# Mutating a minibinder against a Verrucomicrobium host attachment protein

The target is a host attachment protein from Verrucomicrobium.

Target sequence: MKTPPLLIVADRGVIKTFMANGQQAGSVPQLADTIRIDEAHQKYQDIYTDQAGSFAKRGTGHVGNSTAERMHVDTEKETRIIRLIGEHVTELLDLHRPKKWGFAAPSDINGAILSHLSQAWTNAIEVNLTKDLTKESPAHLRDHFLAARGAA

Starting binder sequence: SEEEKKLKKELKELVKKMAKEANKRLKDVKTEEEALKIIDEIREKFGEEENELNQKVIAYYKARGLPVISVPYIIFLALKKVWKKLKQ

All structures and binding changes described here are computed predictions, not laboratory measurements.

## Leu26 to Phe, Glu32 to Lys, Lys80 to Arg

The first candidate mutates each binder helix: Leu26 to Phe, Glu32 to Lys and Lys80 to Arg. It is predicted to strengthen binding and becomes the current lead.

Binder Glu32 sits beside the target's Asp94, another negative charge, and Lys turns that repulsion into a salt bridge. Arg80 keeps the salt bridges to target Glu91 and Asp94, while neither residue at position 26 engages the target consistently. The charge reversal is a plausible contributor, though it is not tested alone.

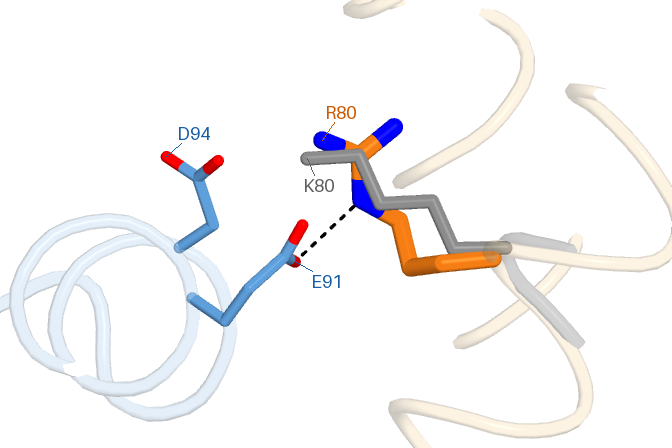
Lys80 to Arg beside target Glu91 and Asp94, with the old side chain gray, the new one orange and target residues blue. The close-ups each come from a single predicted structure, whose polar contacts are dashed; a bond that most other predictions lack is treated as absent in the text.

## Ala78 to Ser

Ala78 to Ser, in helix 3, is predicted to be neutral and is not kept. Alanine rests against the target's Tyr48, whereas the more polar serine finds no lasting partner. Binder Glu4 and Lys8 also lose polar links to target Lys43 and Asp46, which suggests that these contribute little.

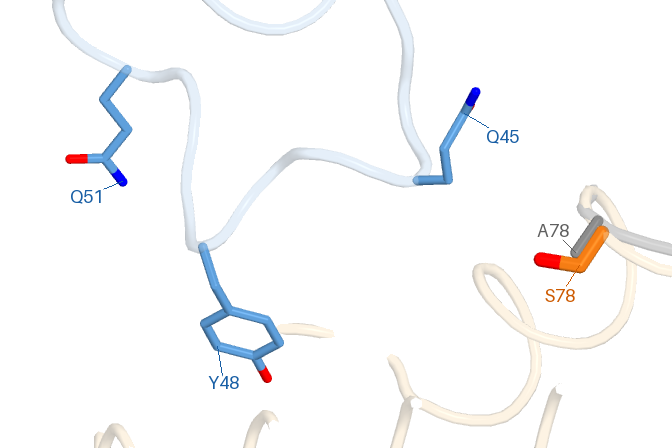
Ala78 to Ser, with target Gln45, Tyr48 and Gln51.

## Arg43 to Thr, Lys81 to Leu, Lys85 to Arg

With Arg43 to Thr in helix 2, plus Lys81 to Leu and Lys85 to Arg in helix 3, the candidate ranks far below the current lead.

Thr43 gives up a glancing contact with the target's Leu95. Leu81 still meets target Tyr48 but no longer Ala52, against which Arg85 now settles. These modest changes do not explain so large a drop.

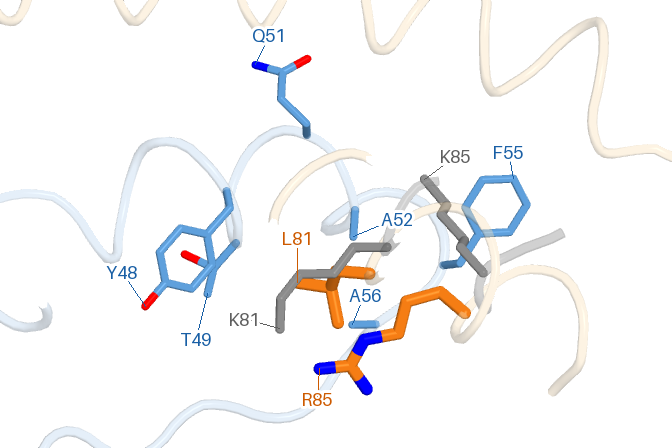
Lys81 to Leu and Lys85 to Arg, with target Tyr48, Gln51 and Ala52.

## Phe76 to Val, Ala78 to Ile, Arg80 to Tyr

Three helix 3 mutations, Phe76 to Val, Ala78 to Ile and Arg80 to Tyr, are predicted to weaken binding greatly.

In the current lead, Phe76 lies across the target's Glu91, Asp94 and Leu95, and Arg80 pairs with both acids. The candidate cannot be placed reliably, so its contacts are unknown. Losing the ring, losing the charge or crowding target Tyr48 with Ile78 could each matter.

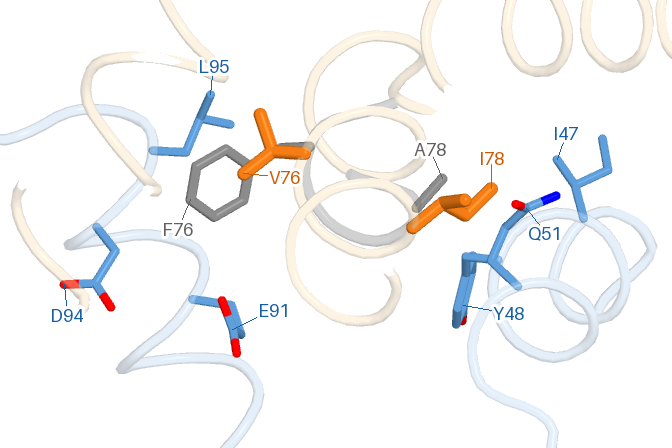
Phe76 to Val and Ala78 to Ile, overlaid on the earlier design's pose, near target Tyr48, Glu91, Asp94 and Leu95.

## Leu36 to Ile, Phe76 to Leu, Lys81 to Arg

The modelled interaction gets much weaker with Leu36 to Ile, Phe76 to Leu and Lys81 to Arg.

Beforehand, Leu36 in helix 2 touches the target's Arg97, and Lys81 leans on target Tyr48 and Ala52. Afterwards, no trustworthy binding arrangement emerges, although each mutation preserves hydrophobicity or charge. Loss of the flat ring at binder position 76 is again a suspect.

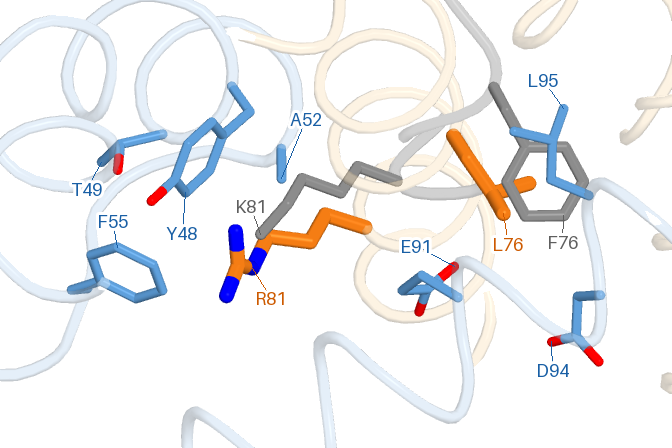
Lys81 to Arg and Phe76 to Leu, with target Tyr48, Ala52, Glu91, Asp94 and Leu95.

## Val68 to Leu, Phe76 to Lys, Leu77 to Glu

A candidate carrying Val68 to Leu, Phe76 to Lys and Leu77 to Glu is expected to be a far weaker binder.

Val68, in the loop before helix 3, shares a backbone hydrogen bond with the target's Thr34, which leucine could in principle keep. The other mutations put charges where hydrophobic side chains cover target Tyr48, Glu91 and Leu95. Burying those charges may be costly, but the modelled complex is too uncertain to tell.

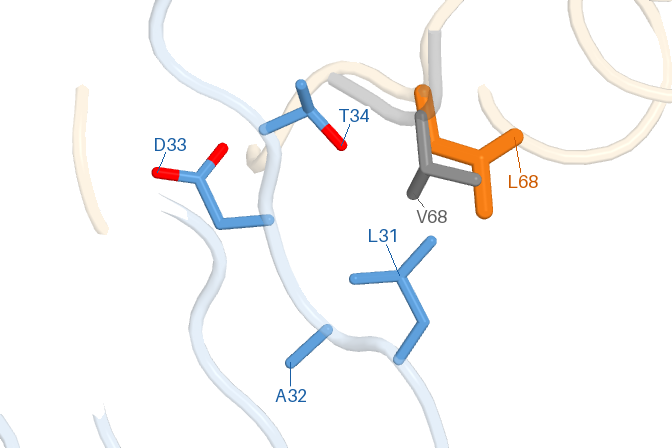
Val68 to Leu, superimposed on the earlier design's pose, beside target Leu31 through Thr34.

## Leu77 to His

On its own, Leu77 to His in helix 3 is predicted to be deleterious. Leucine touches both Tyr48 and Glu91 of the target. Histidine hydrogen-bonds to that glutamate but leaves the tyrosine, and the binder shifts, costing helix 1 contacts with target Lys43 and Tyr44. The new hydrogen bond apparently does not repay the loss of leucine's nonpolar fit.

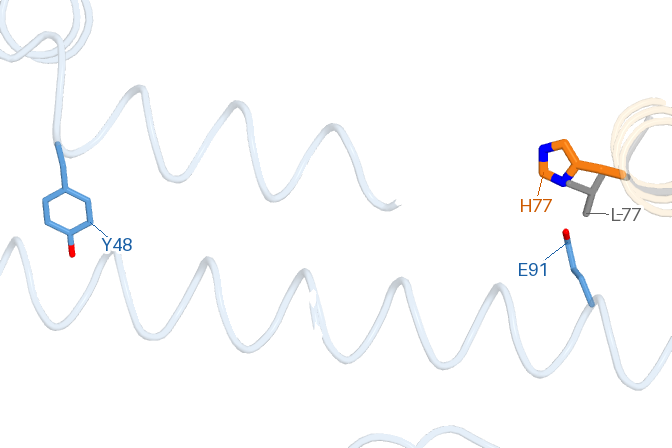
Leu77 to His, with target Tyr48 and Glu91.

## Lys32 to Thr, Pro67 to Glu, Phe76 to Leu

Together, Lys32 to Thr, Pro67 to Glu and Phe76 to Leu rank far lower than the current lead.

They remove the charge that pairs with target Asp94, a rigid loop residue resting on target Thr34 and Arg36, and the helix 3 ring. No dependable pose results. Every candidate so far lacking an aromatic residue at binder position 76 shares this fate, though always alongside other mutations.

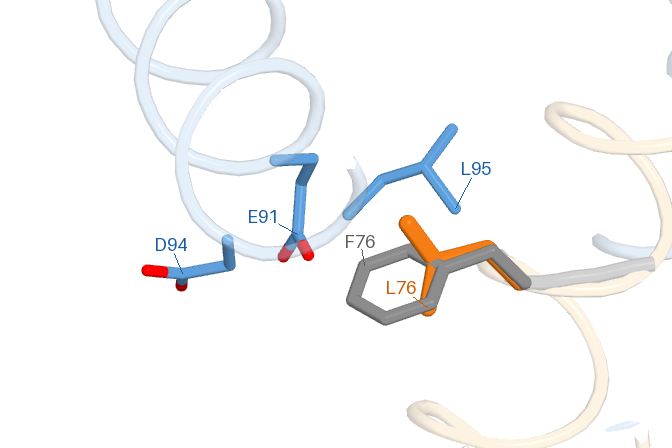
Phe76 to Leu, laid over the earlier design's pose, with target Glu91, Asp94 and Leu95.

## Ile69 to Thr

The loop mutation Ile69 to Thr is predicted to be beneficial, and this candidate becomes the current lead.

Isoleucine leans on the target's Tyr44, whereas threonine hydrogen-bonds to the backbone of target Thr34, in a strand. The binder repositions, and its Ser70 gains a hydrogen bond to target Asp33, while its Glu4 and Lys8 release target Lys43 and Asp46. A small polar residue probably suits this spot because exposed strand backbone offers hydrogen-bonding partners.

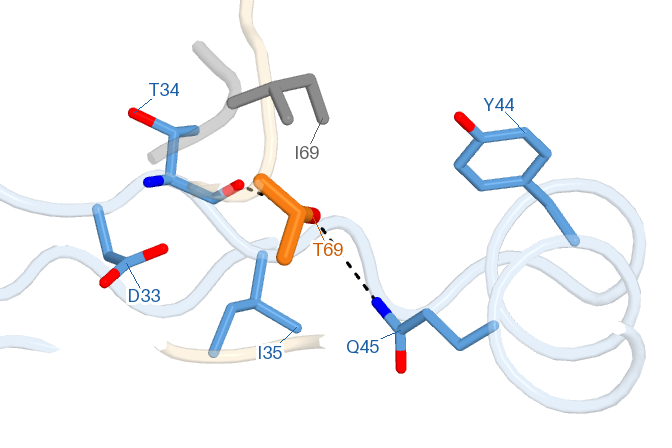
Ile69 to Thr, with target Asp33, Thr34, Ile35 and Tyr44.

## Val15 to Ile, Ile58 to Val, Phe76 to His

The modelled interaction gets stronger with Val15 to Ile, Ile58 to Val and Phe76 to His, and all three pass into the current lead.

His76 covers the target's Glu91, Asp94 and Leu95 as phenylalanine does, and adds hydrogen bonding to that glutamate's side chain and backbone. A polar ring seems well matched to this partly acidic surface, although its effect is not isolated. In helix 1, Ile15 keeps valine's contact with target Tyr48, while position 58 in helix 2 stays out of the interface. Binder Arg80 loses its salt bridge to target Asp94.

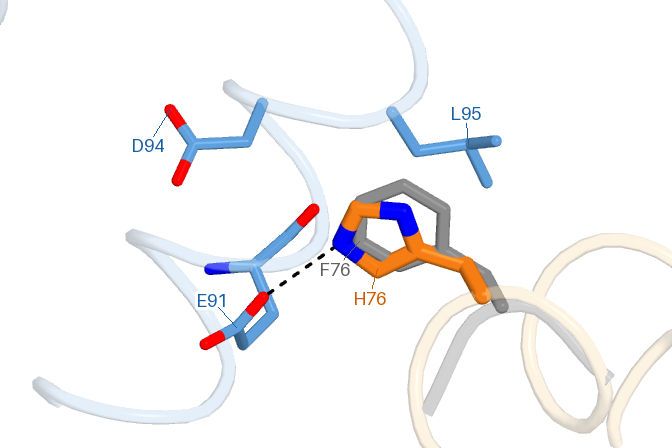
Phe76 to His, with target Glu91, Asp94 and Leu95.

## Lys8 to Gln, Leu36 to Phe, Leu77 to Phe

Combining Lys8 to Gln, Leu36 to Phe and Leu77 to Phe is predicted to weaken binding.

Gln8, in helix 1, drops lysine's contact with the target's Tyr44. Both phenylalanines reach further than the leucines, Phe36 to target Arg97 and Phe77 to target Glu87 and His88. However, binder Tyr73 loses its hydrogen bond to that histidine's backbone, so the added bulk may disturb a neighbour's fit.

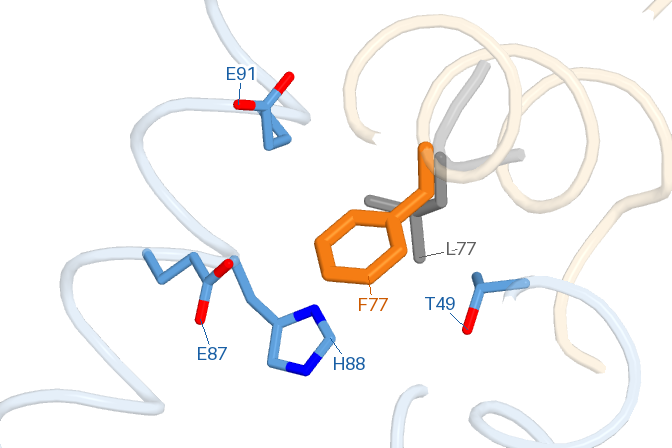
Leu77 to Phe, with target Thr49, Glu87, His88 and Glu91.

## Asn23 to Asp

Asn23 to Asp, alone in helix 1, is predicted to be strongly deleterious. Asparagine only grazes the target's Phe55 and Ala56, yet with aspartate the binder has no reliable placement. The contacts do not account for this. A negative charge may be poorly tolerated near those nonpolar residues, or it may unsettle the binder itself.

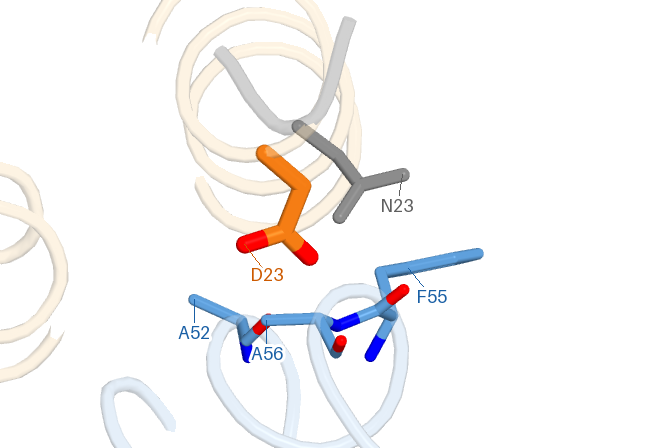
Asn23 to Asp, overlaid on the earlier design's pose, near target Ala52, Phe55 and Ala56.

## Asn23 to Phe, Ser70 to Trp, His76 to Phe

The candidate with Asn23 to Phe, Ser70 to Trp and His76 to Phe ranks much lower.

Phe23 finds no stable partner. Trp70 lies against the target's Asp33 without serine's hydrogen bonds, and Phe76 cannot make histidine's bonds to target Glu91. The binder moves, also breaking backbone links to target Thr34 and His88. Since earlier leads accommodate Phe76, bulky tryptophan in the loop is a reasonable suspect, though not a proven one.

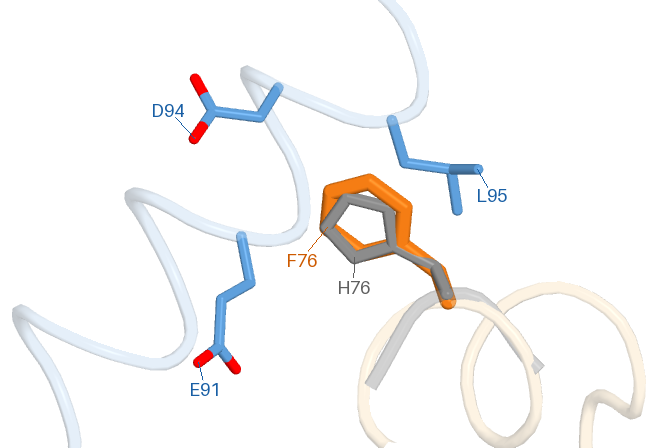
His76 to Phe, with target Glu91, Asp94 and Leu95.

## Leu11 to Tyr, Leu77 to His, Ala78 to Tyr

Leu11 to Tyr, Leu77 to His and Ala78 to Tyr are expected to give a much weaker binder.

In the current lead these positions touch the target's Tyr48, Glu91 and Thr49, respectively. The candidate's docking is uncertain. His77 is already unfavorable in an earlier background, and the tyrosines may overfill the space where helices 1 and 3 meet the target.

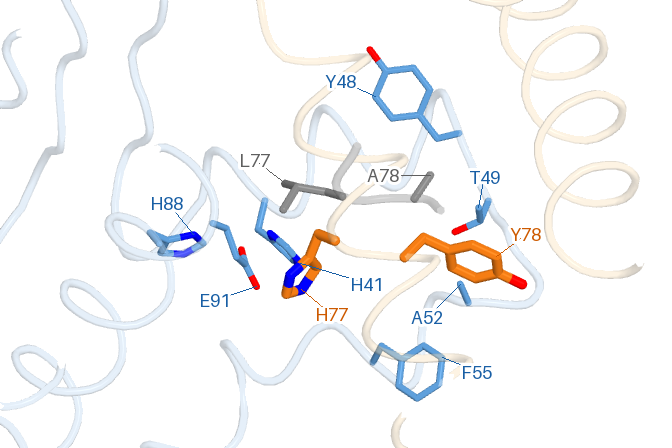
Leu77 to His and Ala78 to Tyr, with target Tyr48, Thr49, His88 and Glu91.

## Asn23 to Met, Leu36 to Tyr, Tyr61 to Phe

With Asn23 to Met, Leu36 to Tyr and Tyr61 to Phe, the modelled interaction gets weaker.

Met23 sits more fully on the target's Phe55 and Ala56, and Tyr36 adds a hydrogen bond to target Asp94. Phe61, in helix 2, loses only a faint touch on target Tyr44. These apparent net gains leave the lower ranking unexplained.

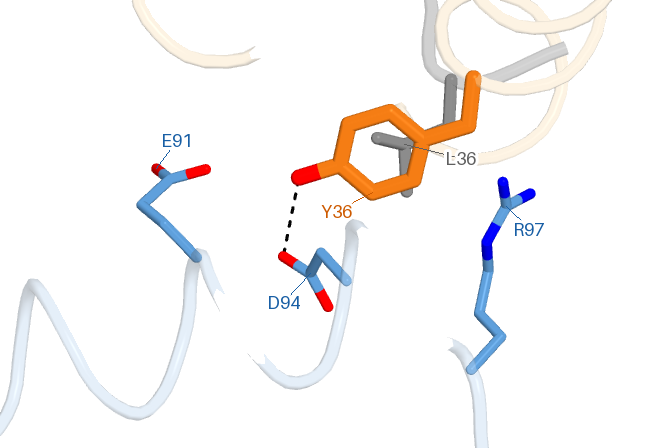
Leu36 to Tyr, with target Glu91, Asp94 and Arg97.

## Lys16 to Leu

Lys16 to Leu, in helix 1, ranks about level with the current lead, which stays in place. Lysine lies against the target's Phe55, while leucine meets target Gln51 instead. One packing contact seems to substitute for another, with little need for the charge.

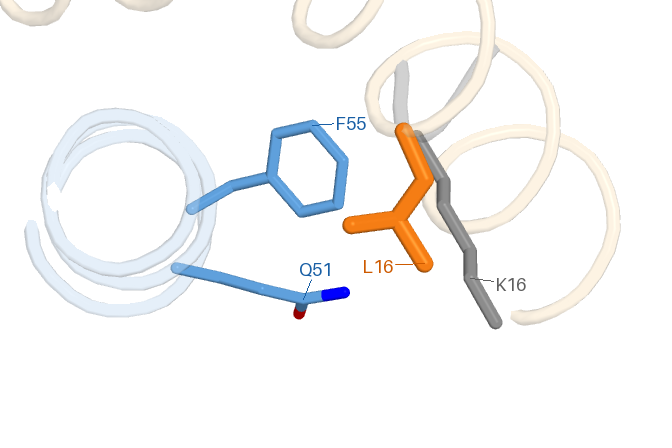
Lys16 to Leu, with target Gln51 and Phe55.

## Ala78 to Glu, Val82 to Thr, Lys84 to Arg

The helix 3 mutations Ala78 to Glu, Val82 to Thr and Lys84 to Arg are predicted to be neutral together and are not carried forward.

The binder shifts, and positions 78 and 82 lose touch with the target's Thr49 and Ala52. Arg84 preserves lysine's salt bridge to target Glu91. The lost contacts may be dispensable, or offset by the new placement.

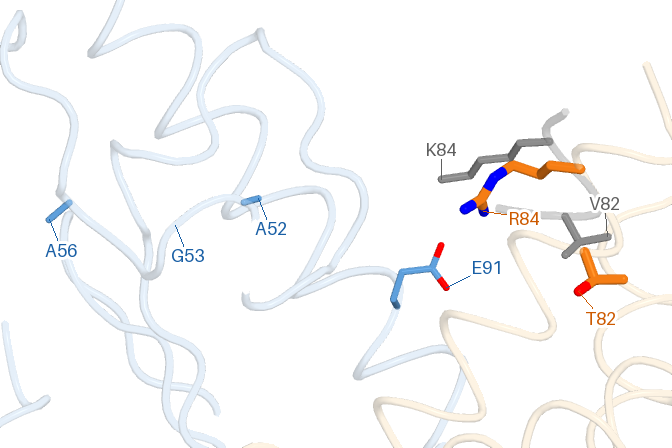
Lys84 to Arg and Val82 to Thr, with target Ala52, Gly53, Ala56 and Glu91.

## Lys12 to Tyr, Leu77 to Phe, Lys84 to Ala

Binding is predicted to weaken with Lys12 to Tyr, Leu77 to Phe and Lys84 to Ala.

Tyr12, in helix 1, rests on the target's Gln51 but loses the hydrogen bond there and the contact with target Tyr48. Ala84 cannot pair with target Glu91, although binder Lys81 gains a salt bridge to target Glu87. Phe77 again spreads onto target His88, and binder Tyr73 again loses its bond to that backbone, suggesting that the larger ring interferes.

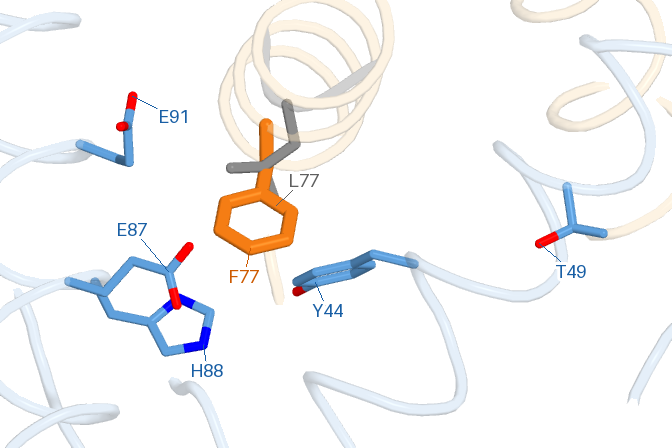
Leu77 to Phe, with target Tyr44, Glu87, His88 and Glu91.

## The final design

The best design overall carries Leu26 to Phe, Glu32 to Lys and Lys80 to Arg, then Ile69 to Thr, then Val15 to Ile, Ile58 to Val and Phe76 to His. It ranks far above the start, and its interface is predicted with confidence.

Final binder sequence: SEEEKKLKKELKELIKKMAKEANKRFKDVKTKEEALKIIDEIREKFGEEENELNQKVVAYYKARGLPVTSVPYIIHLALRKVWKKLKQ

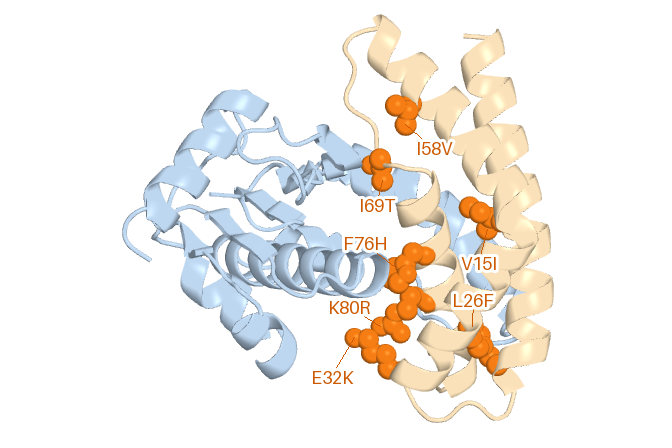
The whole final complex, with the target pale blue, the binder pale orange and side chains that differ from the start as orange spheres.

## What this target wants from a binder

The predictions favor a binder whose helix 3 fits closely against the target helix running from His88 to Leu95. Binder Tyr73, never mutated here, nestles there and hydrogen-bonds to target His88. Binder position 76 appears to need a ring, with histidine in the best combination, and position 77 does best as leucine. Around them, complementary charges appear favored: binder Lys32 faces target Asp94, binder Arg80 and Lys84 face target Glu91, and binder Asp40 faces target Arg97.

In the binder loop, the predictions favor small polar residues, Thr69 and Ser70, that hydrogen-bond to the target strand at Asp33 and Thr34. Helix 1 supplies nonpolar cover for target Tyr48 through Leu11 and Ile15. Binder positions 16, 78 and 82 tolerate some change.

The clearest things to avoid in the binder are Asp23 and His77, each predicted to weaken binding on its own. Evidence from combined mutations also argues against non-aromatic residues at 76, Phe or Glu at 77, Trp at 70, and Ile or Tyr at 78. Extra contact from a larger side chain is no assurance of a stronger predicted interaction, especially when existing hydrogen bonds are lost.